User: The target is a nucleoside-triphosphate phosphatase from Oscillospiraceae.

Target sequence: MKHFFLTGEIQIGKSTVIRKTLADLNVNYGGFRTCFSHDRLAADRGLYISRAETEPLYDEAHRVARFCPGEQAPQVFTECFDTLGAEFILHAANGATLLVMDELGDMERDAGRFQAAVLAALEGKTPILGVIKLSAVGWVNQIREHPNVELLTVNADNRDALPEQLSRALQENFPALRQLKKDCERAWREFPWSKY

Starting nanobody, numbered sequentially: QVQLVESGGGLVQAGGSLRLSCAASESIYSFFFMGWFRQAPGPEREFVATIFIDINFSYYRNSVKGRFTISRDNAKNTVYLQMNNMKPEDTAVYYCAAIRRSDVRSPDDLDYWGQGTQVTVSS

Advisor: Every structure and outcome here comes from computation, not from an assay.

User: What does F52W do in the binder's CDR2?

Advisor: It scores far below the starting design, which remains the baseline. Phe52 rests against the target's helical Cys184 and Trp188, and its backbone hydrogen-bonds to target Asn28. With tryptophan, the binder cannot be placed reliably, so it is only an inference that the larger ring lacks room.

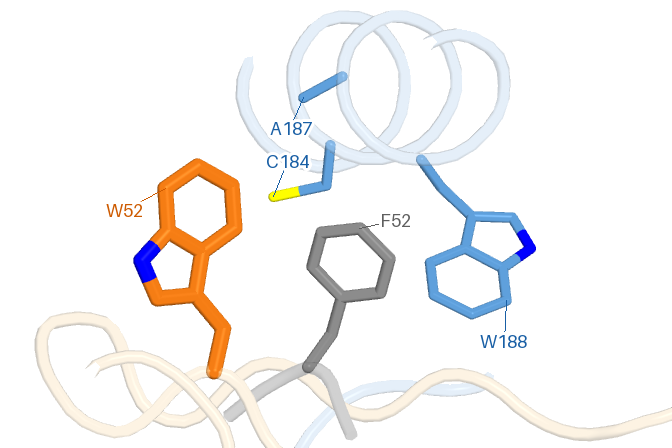
F52W by target Cys184, Ala187 and Trp188, with the old side chain gray, the new one orange and target residues blue. These views use one predicted model apiece and draw its polar contacts as dashes; the discussion ignores those that don't recur across predictions.

User: What about Y29I in CDR1 with D109V in CDR3?

Advisor: This candidate also scores far below the baseline. Binder Tyr29 lies against target His91, Gly95 and Ala96, while Asp109 forms a salt bridge with target Lys195 and a hydrogen bond with Tyr196. Isoleucine removes the ring and valine the charge. No dependable pose emerges, and either loss could be responsible.

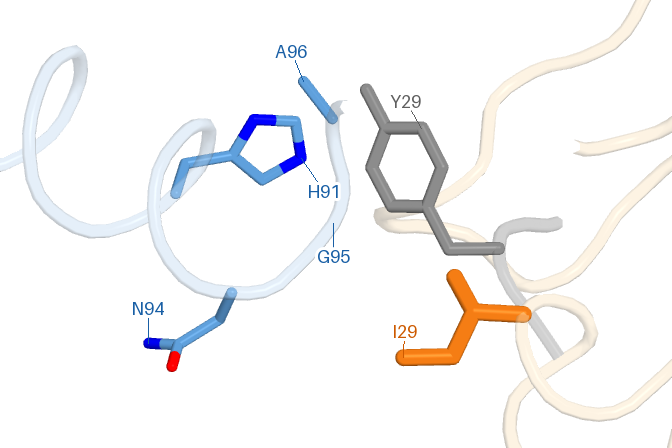
Y29I beside target His91, Asn94, Gly95 and Ala96.

User: And D54N in CDR2 with L110M in CDR3?

Advisor: The pair scores below the baseline. Asn54 keeps the backbone hydrogen bonds to target Asn28 and Thr97 and the contact with Leu180, adding another bond to Thr97. Met110, however, loses leucine's hold on target Phe191 and Tyr196, and binder Phe37 leaves target Trp193 and Tyr196. Looser packing on these rings may be the cost, though neither substitution is tested alone.

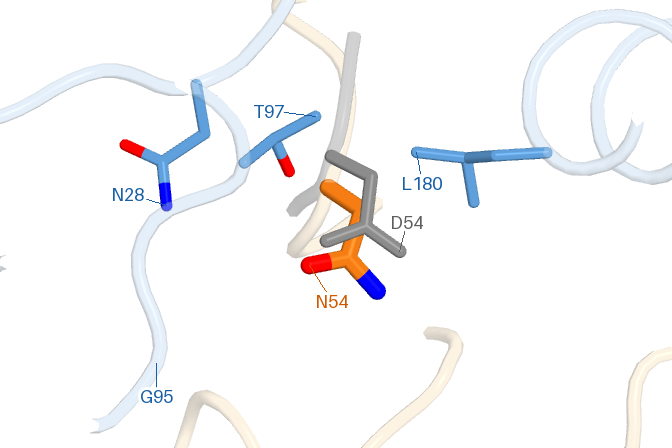
D54N among target Asn28, Gly95, Thr97 and Leu180.

User: How does D54E fare with R101P in CDR3?

Advisor: Together they score far below the baseline. Glu54 retains aspartate's contacts, while Pro101 gives up a marginal touch on target Gly95. The binder's framework residues Phe37 and Phe47 lose target Trp193 and Trp188, respectively. Proline might distort CDR3, but the longer acidic side chain could also contribute.

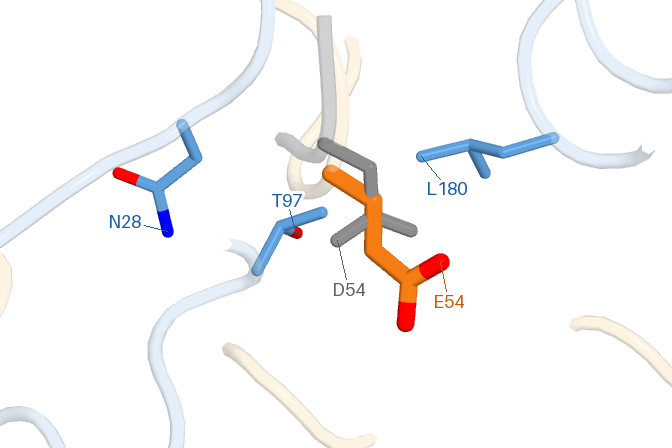
D54E with target Asn28, Thr97 and Leu180.

User: What happens with Y29M and F33I, both in CDR1?

Advisor: The result is far below the baseline. Met29 has no lasting contact where tyrosine had its ring against the target. Ile33 still meets target Phe191 and Trp193, but the pose shifts, and binder Phe32 trades target Cys184 and Ala187 for Phe191. One or both of the original rings may help orient the binder.

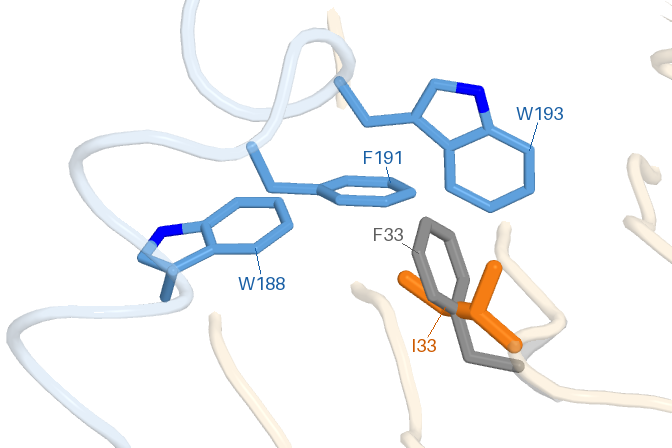
F33I near target Trp188, Phe191 and Trp193, with the old binder overlaid on the new pose.

User: What does Y29F do alone?

Advisor: It scores about level with the baseline and is not carried forward. Phe29 covers target His91, Gly95 and Ala96 just as tyrosine does, suggesting that the hydroxyl is dispensable. The backbone bond from binder Phe52 to target Asn28 disappears at no evident cost.

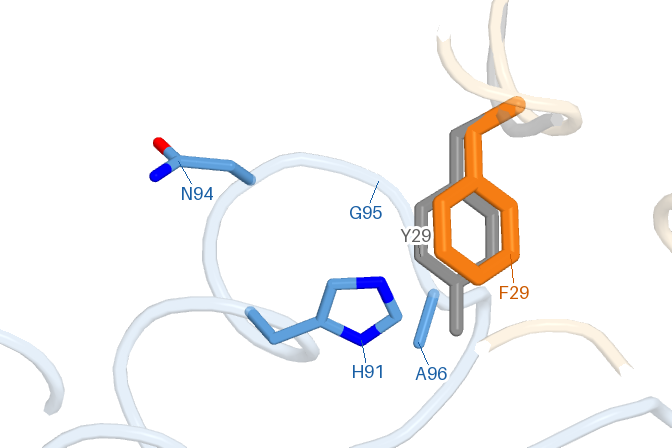
Y29F beside target His91, Asn94, Gly95 and Ala96.

User: How about T50L and F52I in CDR2?

Advisor: That candidate scores below the baseline. Leu50 keeps threonine's contact with target Trp188 and also reaches Trp193, but Ile52 loses Trp188 and only grazes Cys184. A branched side chain may fill this site less well than a flat ring, although Leu50 could share the blame.

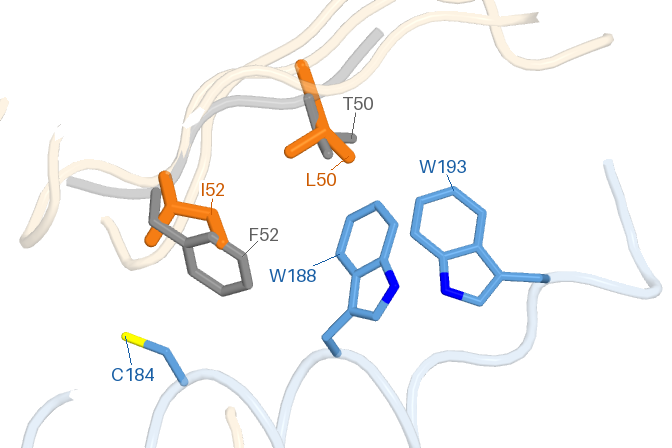
F52I and T50L with target Cys184, Trp188 and Trp193.

User: And Y29A?

Advisor: Alanine scores far below the baseline. It just brushes target Gly95, abandoning His91 and Ala96, and binder residues 52, 53 and 55 lose their backbone bonds to target Asn28. Since phenylalanine is tolerated, the ring appears to be what matters, perhaps also steadying CDR2 on the target.

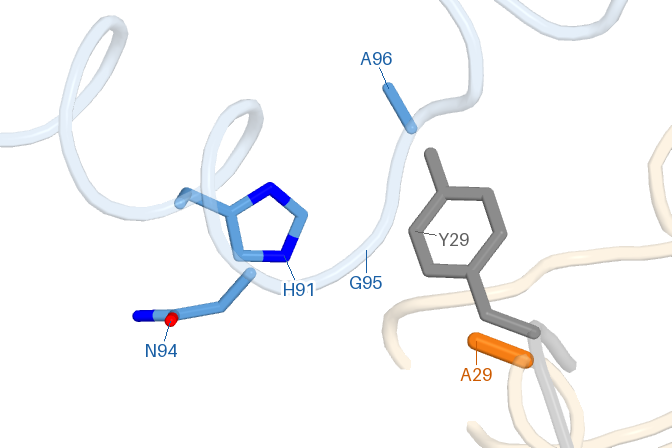
Y29A beside target His91, Asn94, Gly95 and Ala96.

User: What does Y59L do in CDR2?

Advisor: It scores below the baseline. Leu59 still touches target Trp188, as tyrosine does, but binder Phe47 no longer reaches that residue. The broader aromatic side chain probably supports the cluster around this tryptophan better.

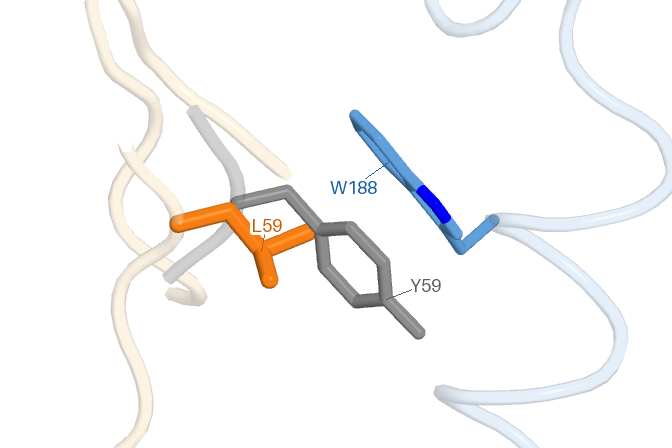
Y59L next to target Trp188.

User: What if Y29F is paired with F57L in CDR2?

Advisor: This candidate scores above the baseline, and both substitutions carry forward. Phe29 preserves tyrosine's contacts. Phe57 has no stable partner, whereas Leu57 lightly touches target Cys184 and Glu185. Hydrogen bonds appear from binder Asn74 to target Asn28 and from binder Ser106 to target Glu190, while the backbones of binder Phe52 and Ile55 let go of Asn28. Because Y29F alone is neutral, F57L likely supplies the gain, at least in this pairing, perhaps by letting the loop settle.

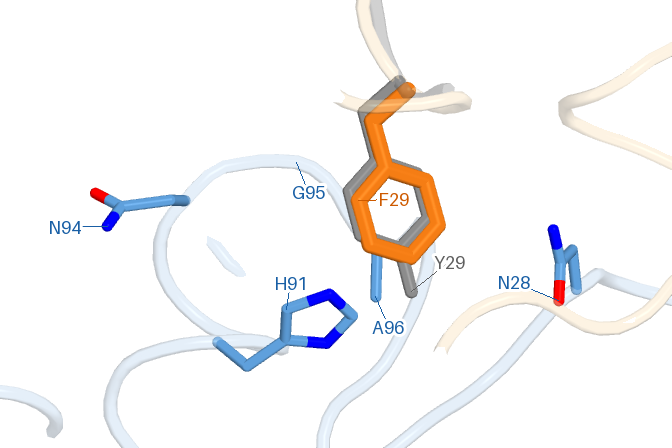
Y29F with target Asn28, His91, Asn94, Gly95 and Ala96.

User: From that baseline, how do D54L and N56Q in CDR2 fare?

Advisor: They score below it. Leu54 makes the same contacts as aspartate. Gln56 keeps asparagine's backbone bonds and packing with target Asn26, and additionally touches Val27 and bonds to its backbone. Binder Ser106 loses its bond to target Glu190, but the contacts do not show which substitution hurts.

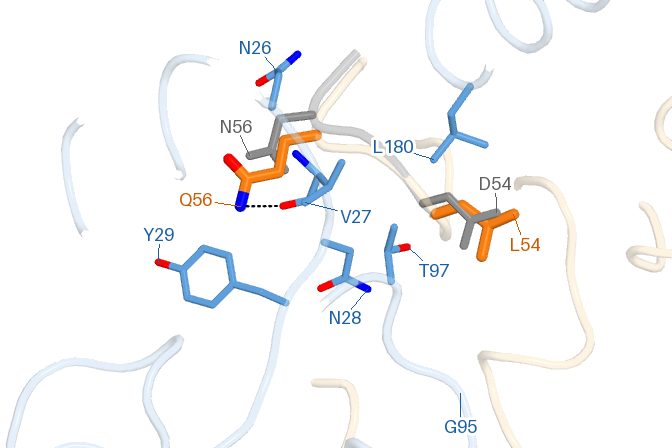
D54L and N56Q near target Asn26, Val27, Asn28, Thr97 and Leu180.

User: What about D54Q?

Advisor: It scores above the baseline and is kept alongside Y29F and F57L. Gln54 has the same backbone bonds to target Asn28 and Thr97 and the same packing against Leu180, so the contacts do not explain the gain. Possibly a neutral, polar side chain is easier to accommodate beside leucine than a charged one.

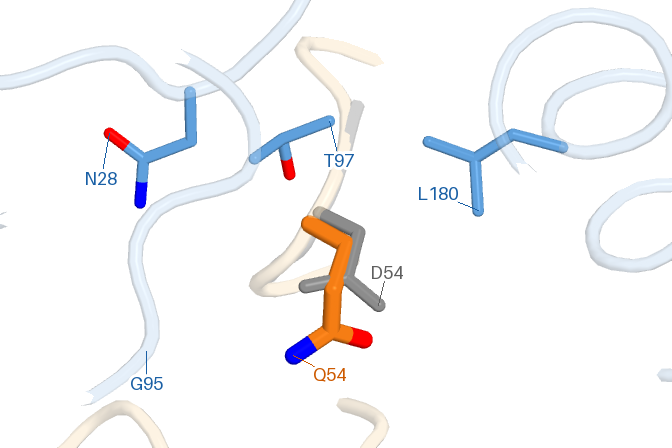
D54Q among target Asn28, Gly95, Thr97 and Leu180.

User: And N56R?

Advisor: Arginine scores below the new baseline. It preserves the contacts with target Asn26 and adds packing against Val27, but binder Asn74 loses its hydrogen bond to target Asn28. The long, charged side chain may disturb the fit along this target loop.

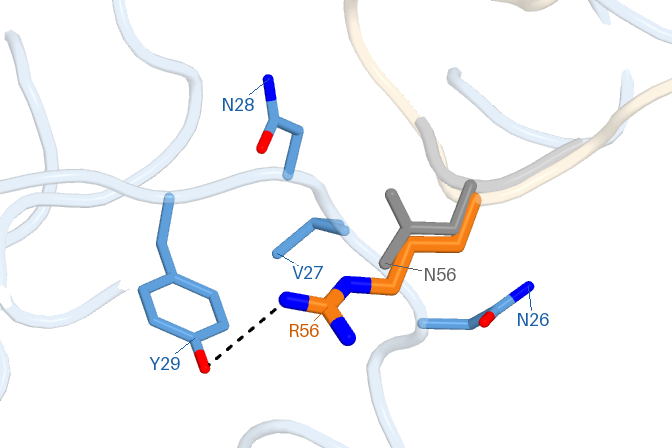
N56R along target Asn26, Val27, Asn28 and Tyr29.

User: What comes of I55V in CDR2 with L110Y?

Advisor: The combination scores far below the baseline. Ile55 spans target Leu180, Lys181 and Cys184, while the shorter valine reaches only Cys184. Tyr110 fails to keep leucine's contacts with target Phe191 and Tyr196. The pose moves, separating binder Phe29 from target His91 and binder Phe37 from target Trp193 and Tyr196. Too little bulk at 55, too much at 110, or both could explain this.

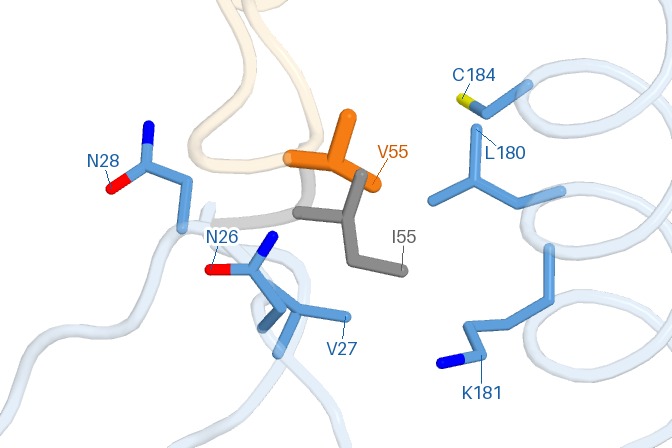
I55V between target Asn26 to Asn28 and Leu180, Lys181 and Cys184.

User: How does N56I compare?

Advisor: It scores below the baseline. Like arginine, isoleucine keeps target Asn26 and gains Val27, while binder Asn74 loses its bond to target Asn28. Binder Ile55 does regain a backbone bond there. All the replacements at 56 reach Val27 without improving their candidates, suggesting that small, polar asparagine suits this loop better.

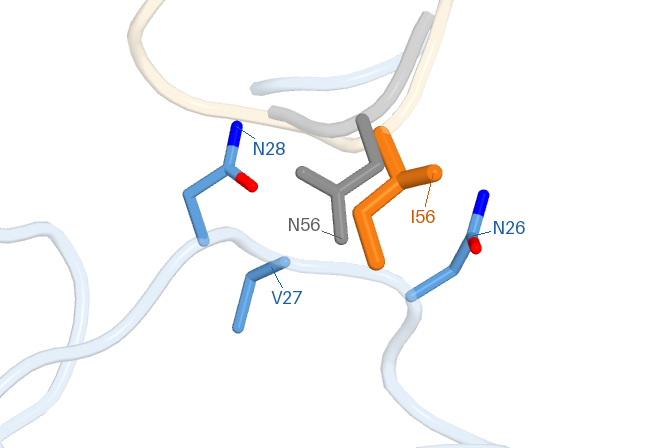
N56I along target Asn26, Val27 and Asn28.

User: And F52V with R101K?

Advisor: These score far below the baseline. Val52 retains target Cys184 but loses Trp188, and Lys101 drops arginine's faint contact with target Gly95. Binder Phe33 and Thr50 pick up packing on target Trp193 without rescuing the candidate. Losing the ring at 52 is a plausible cause, though it is not isolated.

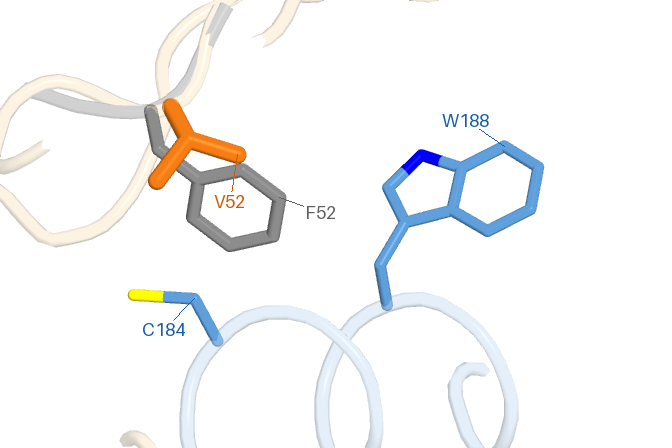
F52V facing target Cys184 and Trp188.

User: Which design is best overall, and what does this target want from a binder?

Advisor: The best carries Y29F, D54Q and F57L. It scores far above the start and has a confidently predicted interface.

Final sequence: QVQLVESGGGLVQAGGSLRLSCAASESIFSFFFMGWFRQAPGPEREFVATIFIQINLSYYRNSVKGRFTISRDNAKNTVYLQMNNMKPEDTAVYYCAAIRRSDVRSPDDLDYWGQGTQVTVSS

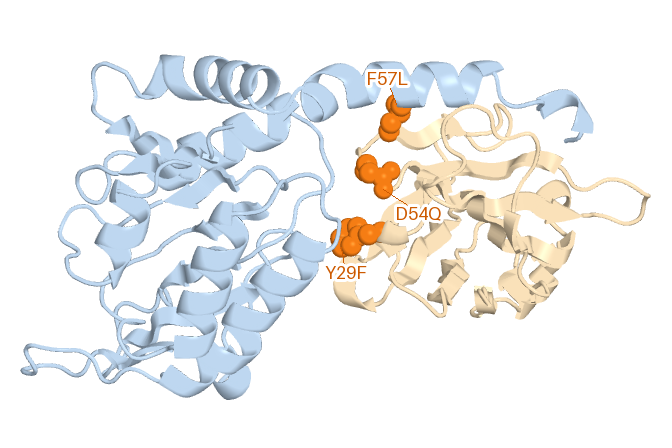
The whole final complex, with the target pale blue, the binder pale orange and side chains that differ from the start as orange spheres.

The predictions favor broad hydrophobic coverage of the target from Leu180 to Tyr196. Binder Phe32, Phe52 and Ile55 gather around target Cys184, and binder Phe47, Thr50, Phe52 and Tyr59 surround target Trp188. Binder Phe37, Ile99, Pro107, Leu110 and Trp113 cover the target's Phe191, Trp193 and Tyr196, while the binder's acidic Asp109 pairs with target Lys195. On the target's Asn26 to Asn28 loop, CDR2 relies on backbone hydrogen bonds, supported by framework Arg72 and Asn74.

In the binder, the predictions favor an aromatic ring at 29, glutamine over aspartate at 54, asparagine at 56, leucine at 57 and tyrosine over leucine at 59. Phenylalanine looks the best size at 52. They disfavor tryptophan there, alanine at 29 and bulkier side chains at 56, even when these add contacts. Keeping Ile55, Arg101, Asp109 and Leu110 also looks prudent, although that evidence comes only from paired substitutions.